# Fitting a minibinder to a bacterial cell wall hydrolase

How does a small helical protein cover a surface where aromatic rings, charged side chains and exposed backbone lie side by side? This site on a bacterial cell wall hydrolase, made largely of loops, poses that problem. Burying a ring is generally favorable, but burying a polar group takes away its water, a cost that a well-placed partner has to repay.

The target sequence is: MKMKDKDILARTLWGEARGEGRAGMEAVAAVIMNRYNASAWYSGPTIAAVARKKYQFSCWNPKDPNYDKLLSVDETDPLFALALEIADNAIAGKLADPTDGATHYFASYIAAPDWSYGAQQTAKIGKHLFYKGVA

The starting binder, 71 residues long, is: MKTPREKLQDYYRQMGHAQGNYAAVFEMAAAARKVLENPNATDEDVRAALERVRQFAQEELGWPTDEEEEQ

Predicted complex (target, then binder):
Amino acid sequence: MKMKDKDILARTLWGEARGEGRAGMEAVAAVIMNRYNASAWYSGPTIAAVARKKYQFSCWNPKDPNYDKLLSVDETDPLFALALEIADNAIAGKLADPTDGATHYFASYIAAPDWSYGAQQTAKIGKHLFYKGVA
Amino acid sequence: MKTPREKLQDYYRQMGHAQGNYAAVFEMAAAARKVLENPNATDEDVRAALERVRQFAQEELGWPTDEEEEQ
Repeated sequence: MKMKDKDILARTLWGEARGEGRAGMEAVAAVIMNRYNASAWYSGPTIAAVARKKYQFSCWNPKDPNYDKLLSVDETDPLFALALEIADNAIAGKLADPTDGATHYFASYIAAPDWSYGAQQTAKIGKHLFYKGVA
Repeated sequence: MKTPREKLQDYYRQMGHAQGNYAAVFEMAAAARKVLENPNATDEDVRAALERVRQFAQEELGWPTDEEEEQ
């Protein structure tokens, strides 16, 4: 298990979904693992590379409101401690996929992105709609 | 070296597939797609669209210009 992958995955879960608790963070973790395991342009050589791919997870955009907090948060934050646990489980292959293979999601309160119209919605978890089969 | 159209296509793909709740990213991707799919779009239309997307990425998302990536 790579410490960089665990750390970056946990920060991504925290940045993207901490407001939705365990369920939301587990769903985002499943999407990242599904992307990592895919043979597609959004995959990468490590879990950290997938999570930090430019534009893909907005918490890594330098002007995102969460960005500075993302870089400084540690395990004294209870939601980050939870994110670390979820990241460990995902990397170890112990996380059940609540999204049924999703590789994409968006917030239910925004207009649907172009890619969603040809894809299959597989779950709604928290405020997010999850999709597989994106072209 | 990528052409302006190829660069715009790269921006469209990456921004259009961003995850999360930032609707403006999807709106920028849709605007790029509209230019890319317009059979009457001129080279100048493509360059203008590319500049708008670059400016958005730098000013709103905080990513450096891709001019620094061309060597």

Every statement about binding here rests on a prediction, with structures and outcomes alike computed rather than measured. Each mutant carries one replacement and is compared with the template, meaning the best design so far. All replacements are in the binder.

## The loop between helices 1 and 2

What does Q19->Y do, putting an aromatic ring in the middle of this loop? The calculation disfavors it. In the template, Q19 lies against target residues R35, Q56, F57, H104 and Y105. Its backbone pairs with that of target Q56, and its side chain hydrogen-bonds to the backbone of target Y105. The mutant has no reliably predicted pose, so its contacts are unknown, but a rigid ring plausibly fits poorly where a slender amide sits.

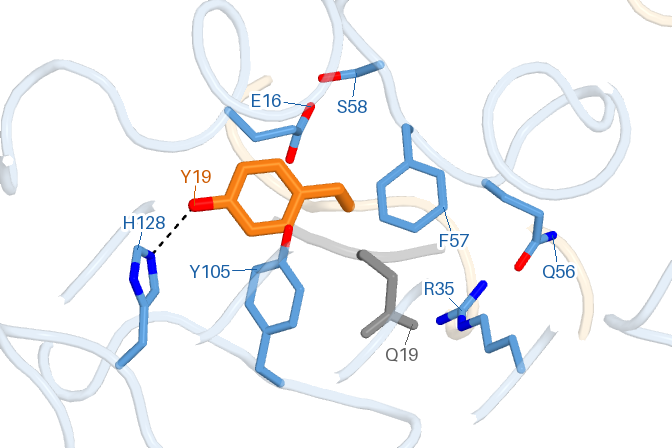
Q19->Y, with the old side chain in gray, the new one in orange and target residues, including R35, Q56, F57 and Y105, in blue. Here and below, any dashes link polar atoms that lie close in one sampled model; the text follows the consensus of the predictions, so the two can differ.

How does tyrosine fare one position earlier, as A18->Y? The prediction is about unchanged, and the template keeps alanine. A18 only grazes target Y55, Q56 and W115. Tyrosine rests against target S58, while binder G20 loses its backbone hydrogen bond with target A107. The gain and the loss may offset each other.

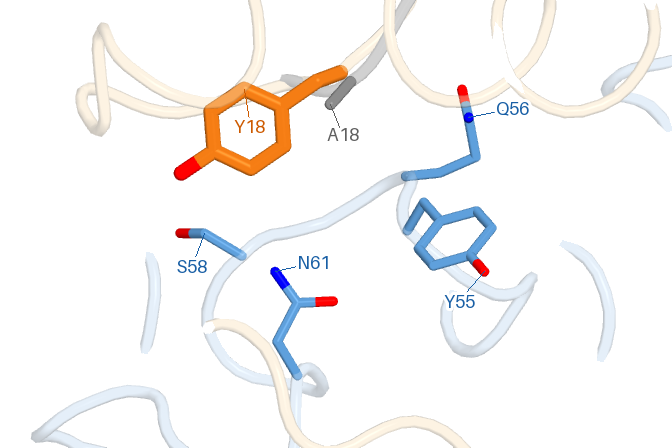
A18->Y beside target Y55, Q56, S58 and N61.

What follows when N21->F trades a loop amide for a nonpolar ring? This mutant is disfavored. N21 lies against target Y109 and hydrogen-bonds to it, and a phenylalanine side chain cannot supply that bond. Lost polarity or added bulk could be responsible, though the modelled placement of the mutant is too uncertain to tell.

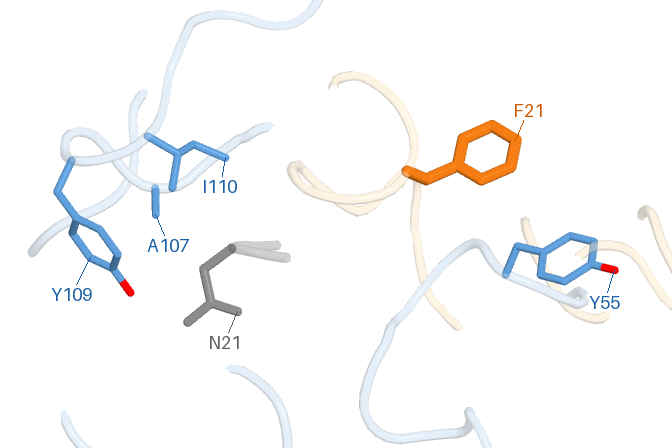
N21->F, with the mutant laid onto the template's pose, near target Y55, A107, Y109 and I110.

And the opposite kind of exchange next door, Y22->Q? It is favored by the calculation and becomes the template. Y22 has no consistent contact with the target, whereas Q22 sits against target S58 and hydrogen-bonds to target N61 and the backbone of Y55. Elsewhere, binder G20 gains a backbone bond with target Y105, and binder W63 meets target W60. A smaller, more flexible side chain seems to suit this polar patch, although this comparison cannot separate adding the amide from removing the ring.

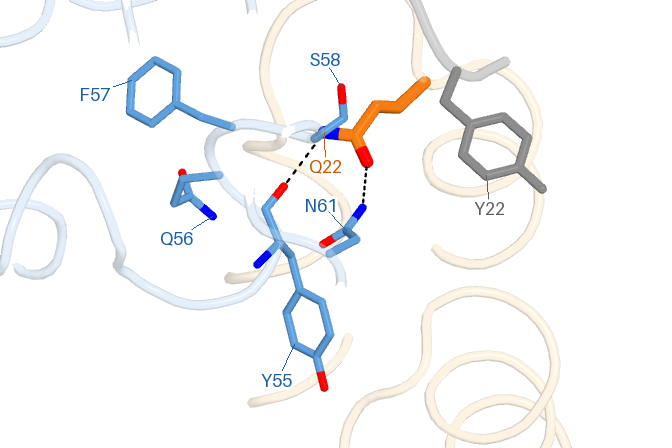
Y22->Q among target Y55, Q56, F57, S58 and N61.

## Around the target's K54 to K63 stretch

Does shortening a side chain at the end of helix 3, with L61->V, matter? The calculation finds little difference, so leucine stays. Valine touches the same target residues, Y55 and N61, and keeps the backbone hydrogen bond with target K63, which may be why it is tolerated. Some contacts elsewhere disappear without an evident cost, including the bond from binder E59 to target K63.

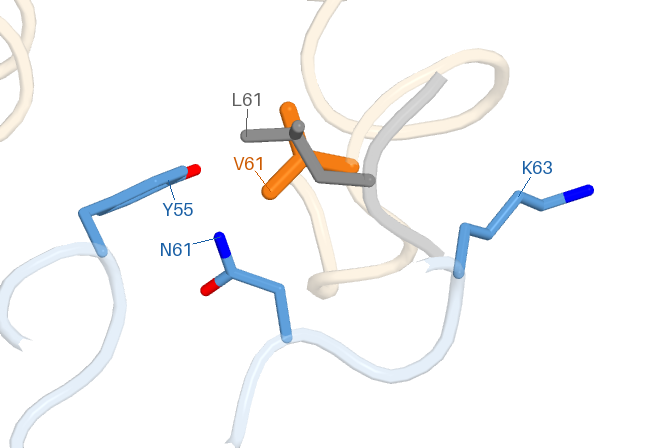
L61->V next to target Y55, N61 and K63.

What about valine in the loop that follows, G62->V? Here the replacement is disfavored. Glycine only brushes target P62 and K63, and valine makes fuller contact with them. However, binder L61 loses its contact with target N61 and its backbone bond with target K63. Glycine can adopt backbone angles that are difficult for a branched residue, so valine may distort the turn that positions its neighbor.

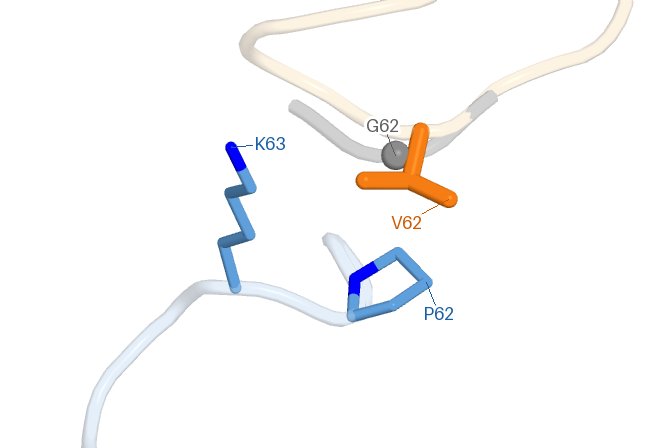
G62->V beside target P62 and K63.

Back in the first loop, what happens when Q22->G removes the side chain altogether? The mutant comes out about level, and Q22 remains in the template. Glycine gives up the glutamine's contacts and only skims target I110. The loop also changes partners: binder Q19 and G20 gain backbone bonds to target S58, while G20 loses those to target Y105 and A107, and N21 its bond to target Y109. Either the new bonds compensate, or much of the benefit of Y22->Q comes from removing tyrosine.

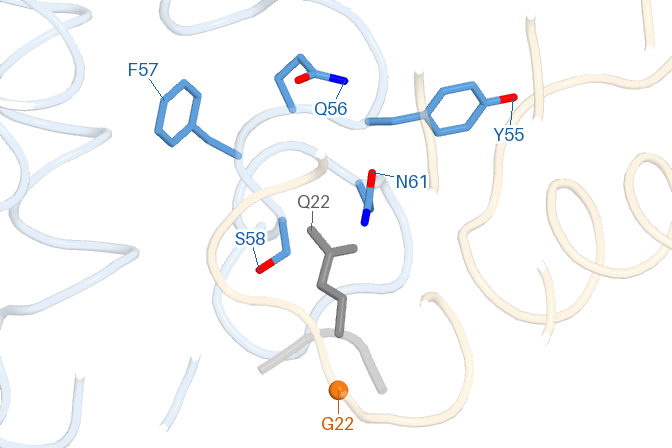
Q22->G with target Y55, Q56, F57, S58 and N61.

How does E69->D fare, keeping the charge on helix 4 but shortening its reach? It is neither favored nor disfavored, and is not carried forward. E69 forms a salt bridge with target K54, while aspartate finds no lasting partner. Exposed salt bridges often contribute little because water competes for the charges, and a new contact between binder H17 and target W115 may also offset the loss.

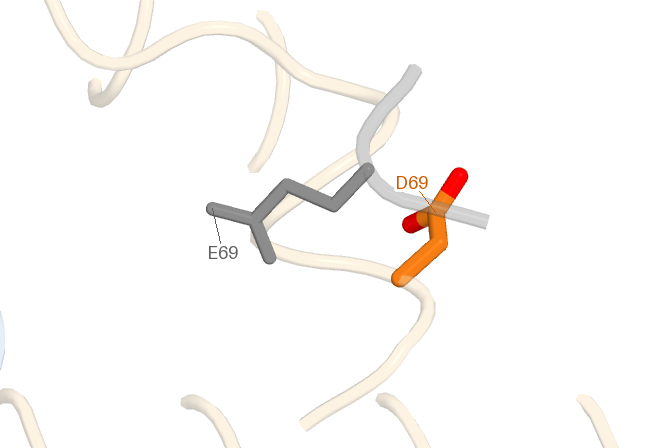
E69->D, with the old binder laid onto the new pose and no target residue close enough to be drawn.

What comes of adding a positive charge to helix 3 with Q58->R? The calculation favors it, and R58 joins the template. Glutamine and arginine alike make only glancing contact with target K63, so the contacts do not explain this result.

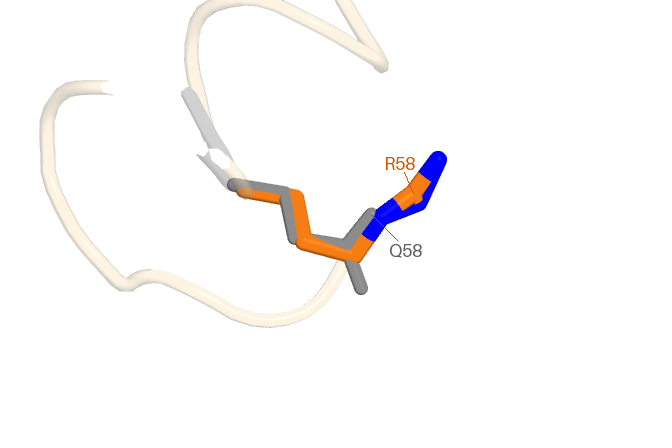
Q58->R, with no target residue near enough to be shown.

What if W63->L puts a smaller hydrophobic residue in the loop after helix 3? Predicted binding stays about the same, and tryptophan is retained. W63 lies against target K54, Y55, N61 and P62 and hydrogen-bonds to N61. Leucine loses that bond and the K54 contact but still covers the rest, while binder Y11 gains contact with target Y55. Nonpolar coverage may be the main requirement here.

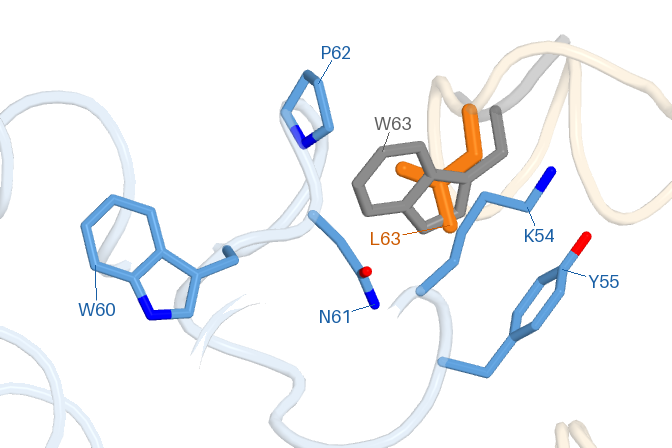
W63->L among target K54, Y55, W60, N61 and P62.

## Small side chains near target Y55

What does deleting a methyl group from the first loop, A18->G, do? This mutant is favored and becomes the template. Like alanine, glycine scarcely meets the target, and the larger changes occur around it. Binder H17 settles against target W115, and binder Q19 and G20 form backbone bonds to target S58. Meanwhile Q19 loses its packing against target Q56, and G20 its bonds to target Y105 and A107. Since tyrosine is tolerated here in the starting design, added backbone freedom is a likelier explanation than relief of crowding.

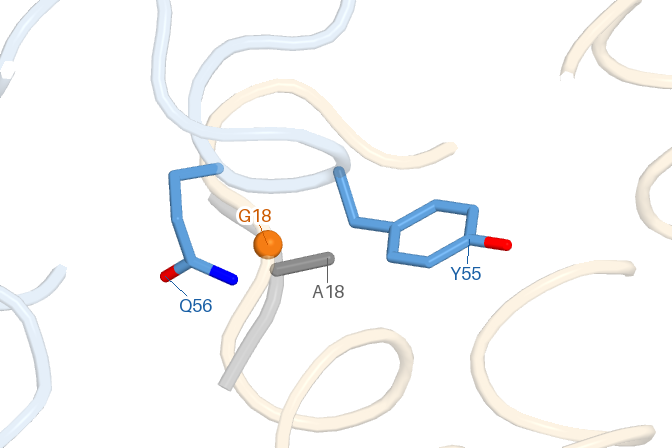
A18->G beside target Y55 and Q56.

How does the same loop respond to a branched side chain, G20->I? The replacement is disfavored by the calculation. G20 hydrogen-bonds to target S58 through its backbone, whereas isoleucine simply leans against S58. Binder Q19 regains contact with target Q56, but that does not make up the difference. Isoleucine probably hinders the close approach that backbone bonding needs.

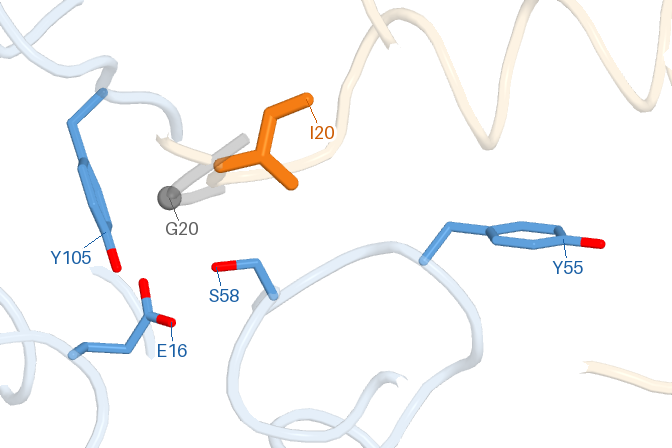
G20->I with target E16, Y55, S58 and Y105.

And an acidic side chain on helix 3, A57->E? The calculation strongly disfavors it. Alanine rests against target Y55. Glutamate keeps that contact and adds a hydrogen bond to Y55 and a salt bridge with target K54. Yet, alongside some gains in the first loop, binder Q19 and G20 lose their bonds to target S58, and binder F26 parts from target F106. Accommodating a longer, charged side chain may shift the whole binder and strip water from the carboxylate, costing more than the new bonds return.

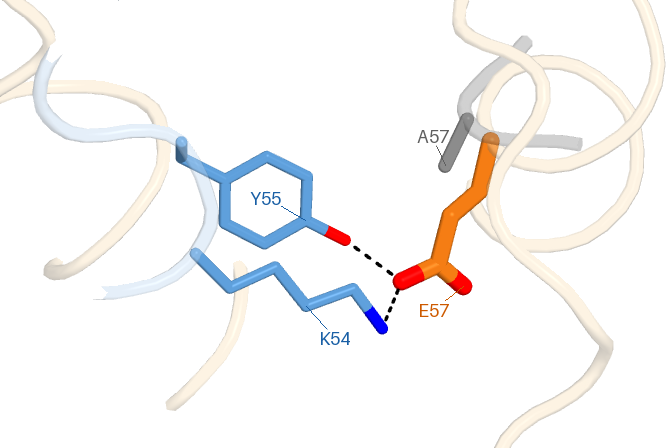
A57->E next to target K54 and Y55.

## The faces of helices 1 and 2

What happens with proline at the start of helix 2, A23->P? It is favored, and the template takes it on. Alanine and proline each sit against target I110. Other contacts shuffle: binder Q14 reaches target W41 and binder G20 bonds with target Y105, for example, while binder G16 loses its bond to target W115. Proline often suits the first turn of a helix, and its restricted backbone may steady the exit from the loop.

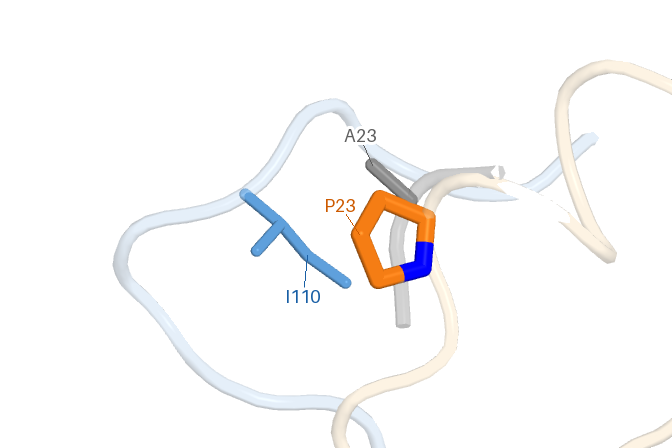
A23->P beside target I110.

What does a larger ring at the end of helix 1, H17->W, bring? The mutant is disfavored by a wide margin. Histidine touches target W41 and W115 and hydrogen-bonds to target H104. Tryptophan lies against target W41, H104, W115 and V134 but lacks that bond, and binder F26 loses contact with target F106. The bulky ring may sacrifice a specific polar match and disturb the seating of helix 2.

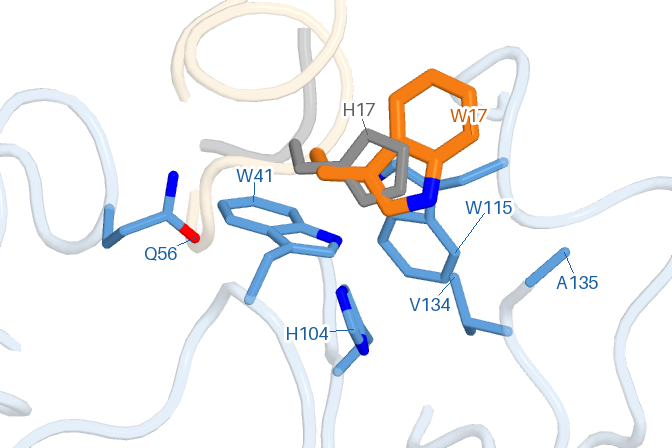
H17->W among target residues including W41, H104, W115 and V134.

Farther along helix 2, how does A30->H fare? The calculation has no clear preference, so alanine stays. A30 hardly reaches target D114, while histidine lies against it and forms a hydrogen bond. That bond may only repay the cost of displacing water and ordering a longer side chain.

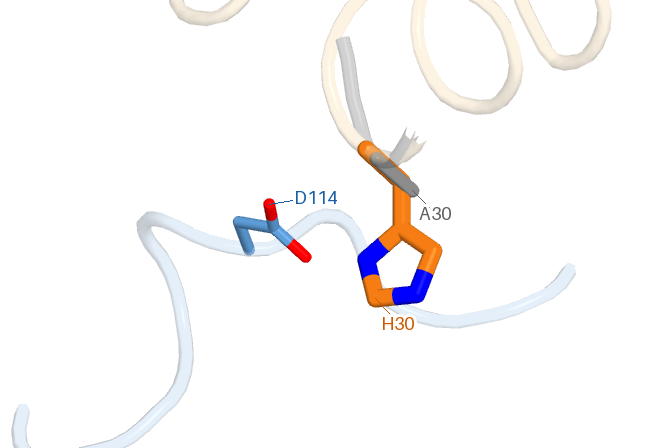
A30->H next to target D114.

What about a small amide at the end of helix 1, H17->N? It is disfavored, and the template keeps histidine. Asparagine preserves the hydrogen bond to target H104 and touches target W41 and H104, but no longer rests against W115. Binder F26 again parts from target F106. Together with the tryptophan result, this suggests that the position needs polar bonding and a ring of modest size.

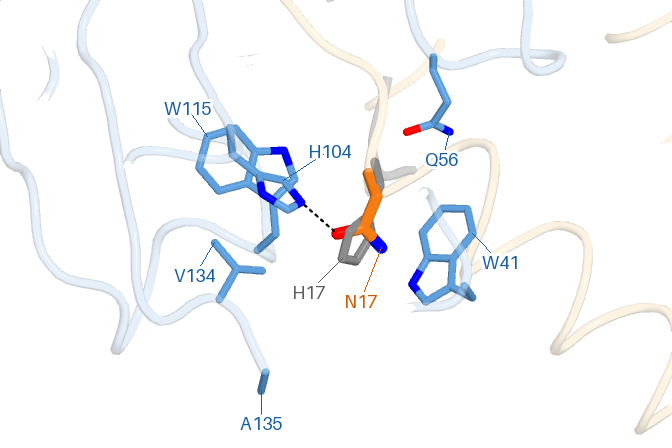
H17->N with target residues including W41, Q56, H104 and W115.

## The whole interface

The best design overall carries A18->G, Y22->Q, A23->P and Q58->R. The calculation strongly favors it over the start and predicts its interface with confidence.

Its sequence is: MKTPREKLQDYYRQMGHGQGNQPAVFEMAAAARKVLENPNATDEDVRAALERVRQFAREELGWPTDEEEEQ

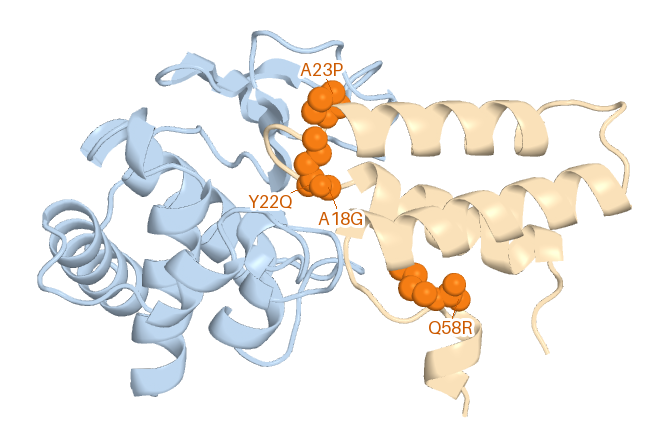
The whole final complex, with the target in pale blue, the binder in pale orange and the side chains that differ from the start as orange spheres.

What does this target want from a binder? The predictions favor a loop that bonds directly to the target's backbone, with binder Q19 engaging target Q56 and Y105, G20 pairing with target Y105 and A107, and the amide of N21 meeting target Y109. Around that core, they favor glycine at binder position 18, glutamine or glycine at 22, and proline at 23. Arginine is preferred at 58, for reasons the contacts leave open.

On one flank, histidine is the preferred residue tried at binder position 17, against target W41, H104 and W115. Binder F26 covers target F106, I110 and P113, and binder R33 pairs with target D114, though neither is tested by replacement. On the other flank, the predictions favor a small binder A57 against target Y55 and glycine at 62, and they accept either hydrophobic residue tried at 61 and 63.

The changes to avoid, by these predictions, are aromatic rings at binder positions 19 and 21, branched side chains at 20 and 62, tryptophan or asparagine at 17, and glutamate at 57. Extra local contacts are a poor guide on their own, so judge each replacement by how the rest of the modelled interface sits around it.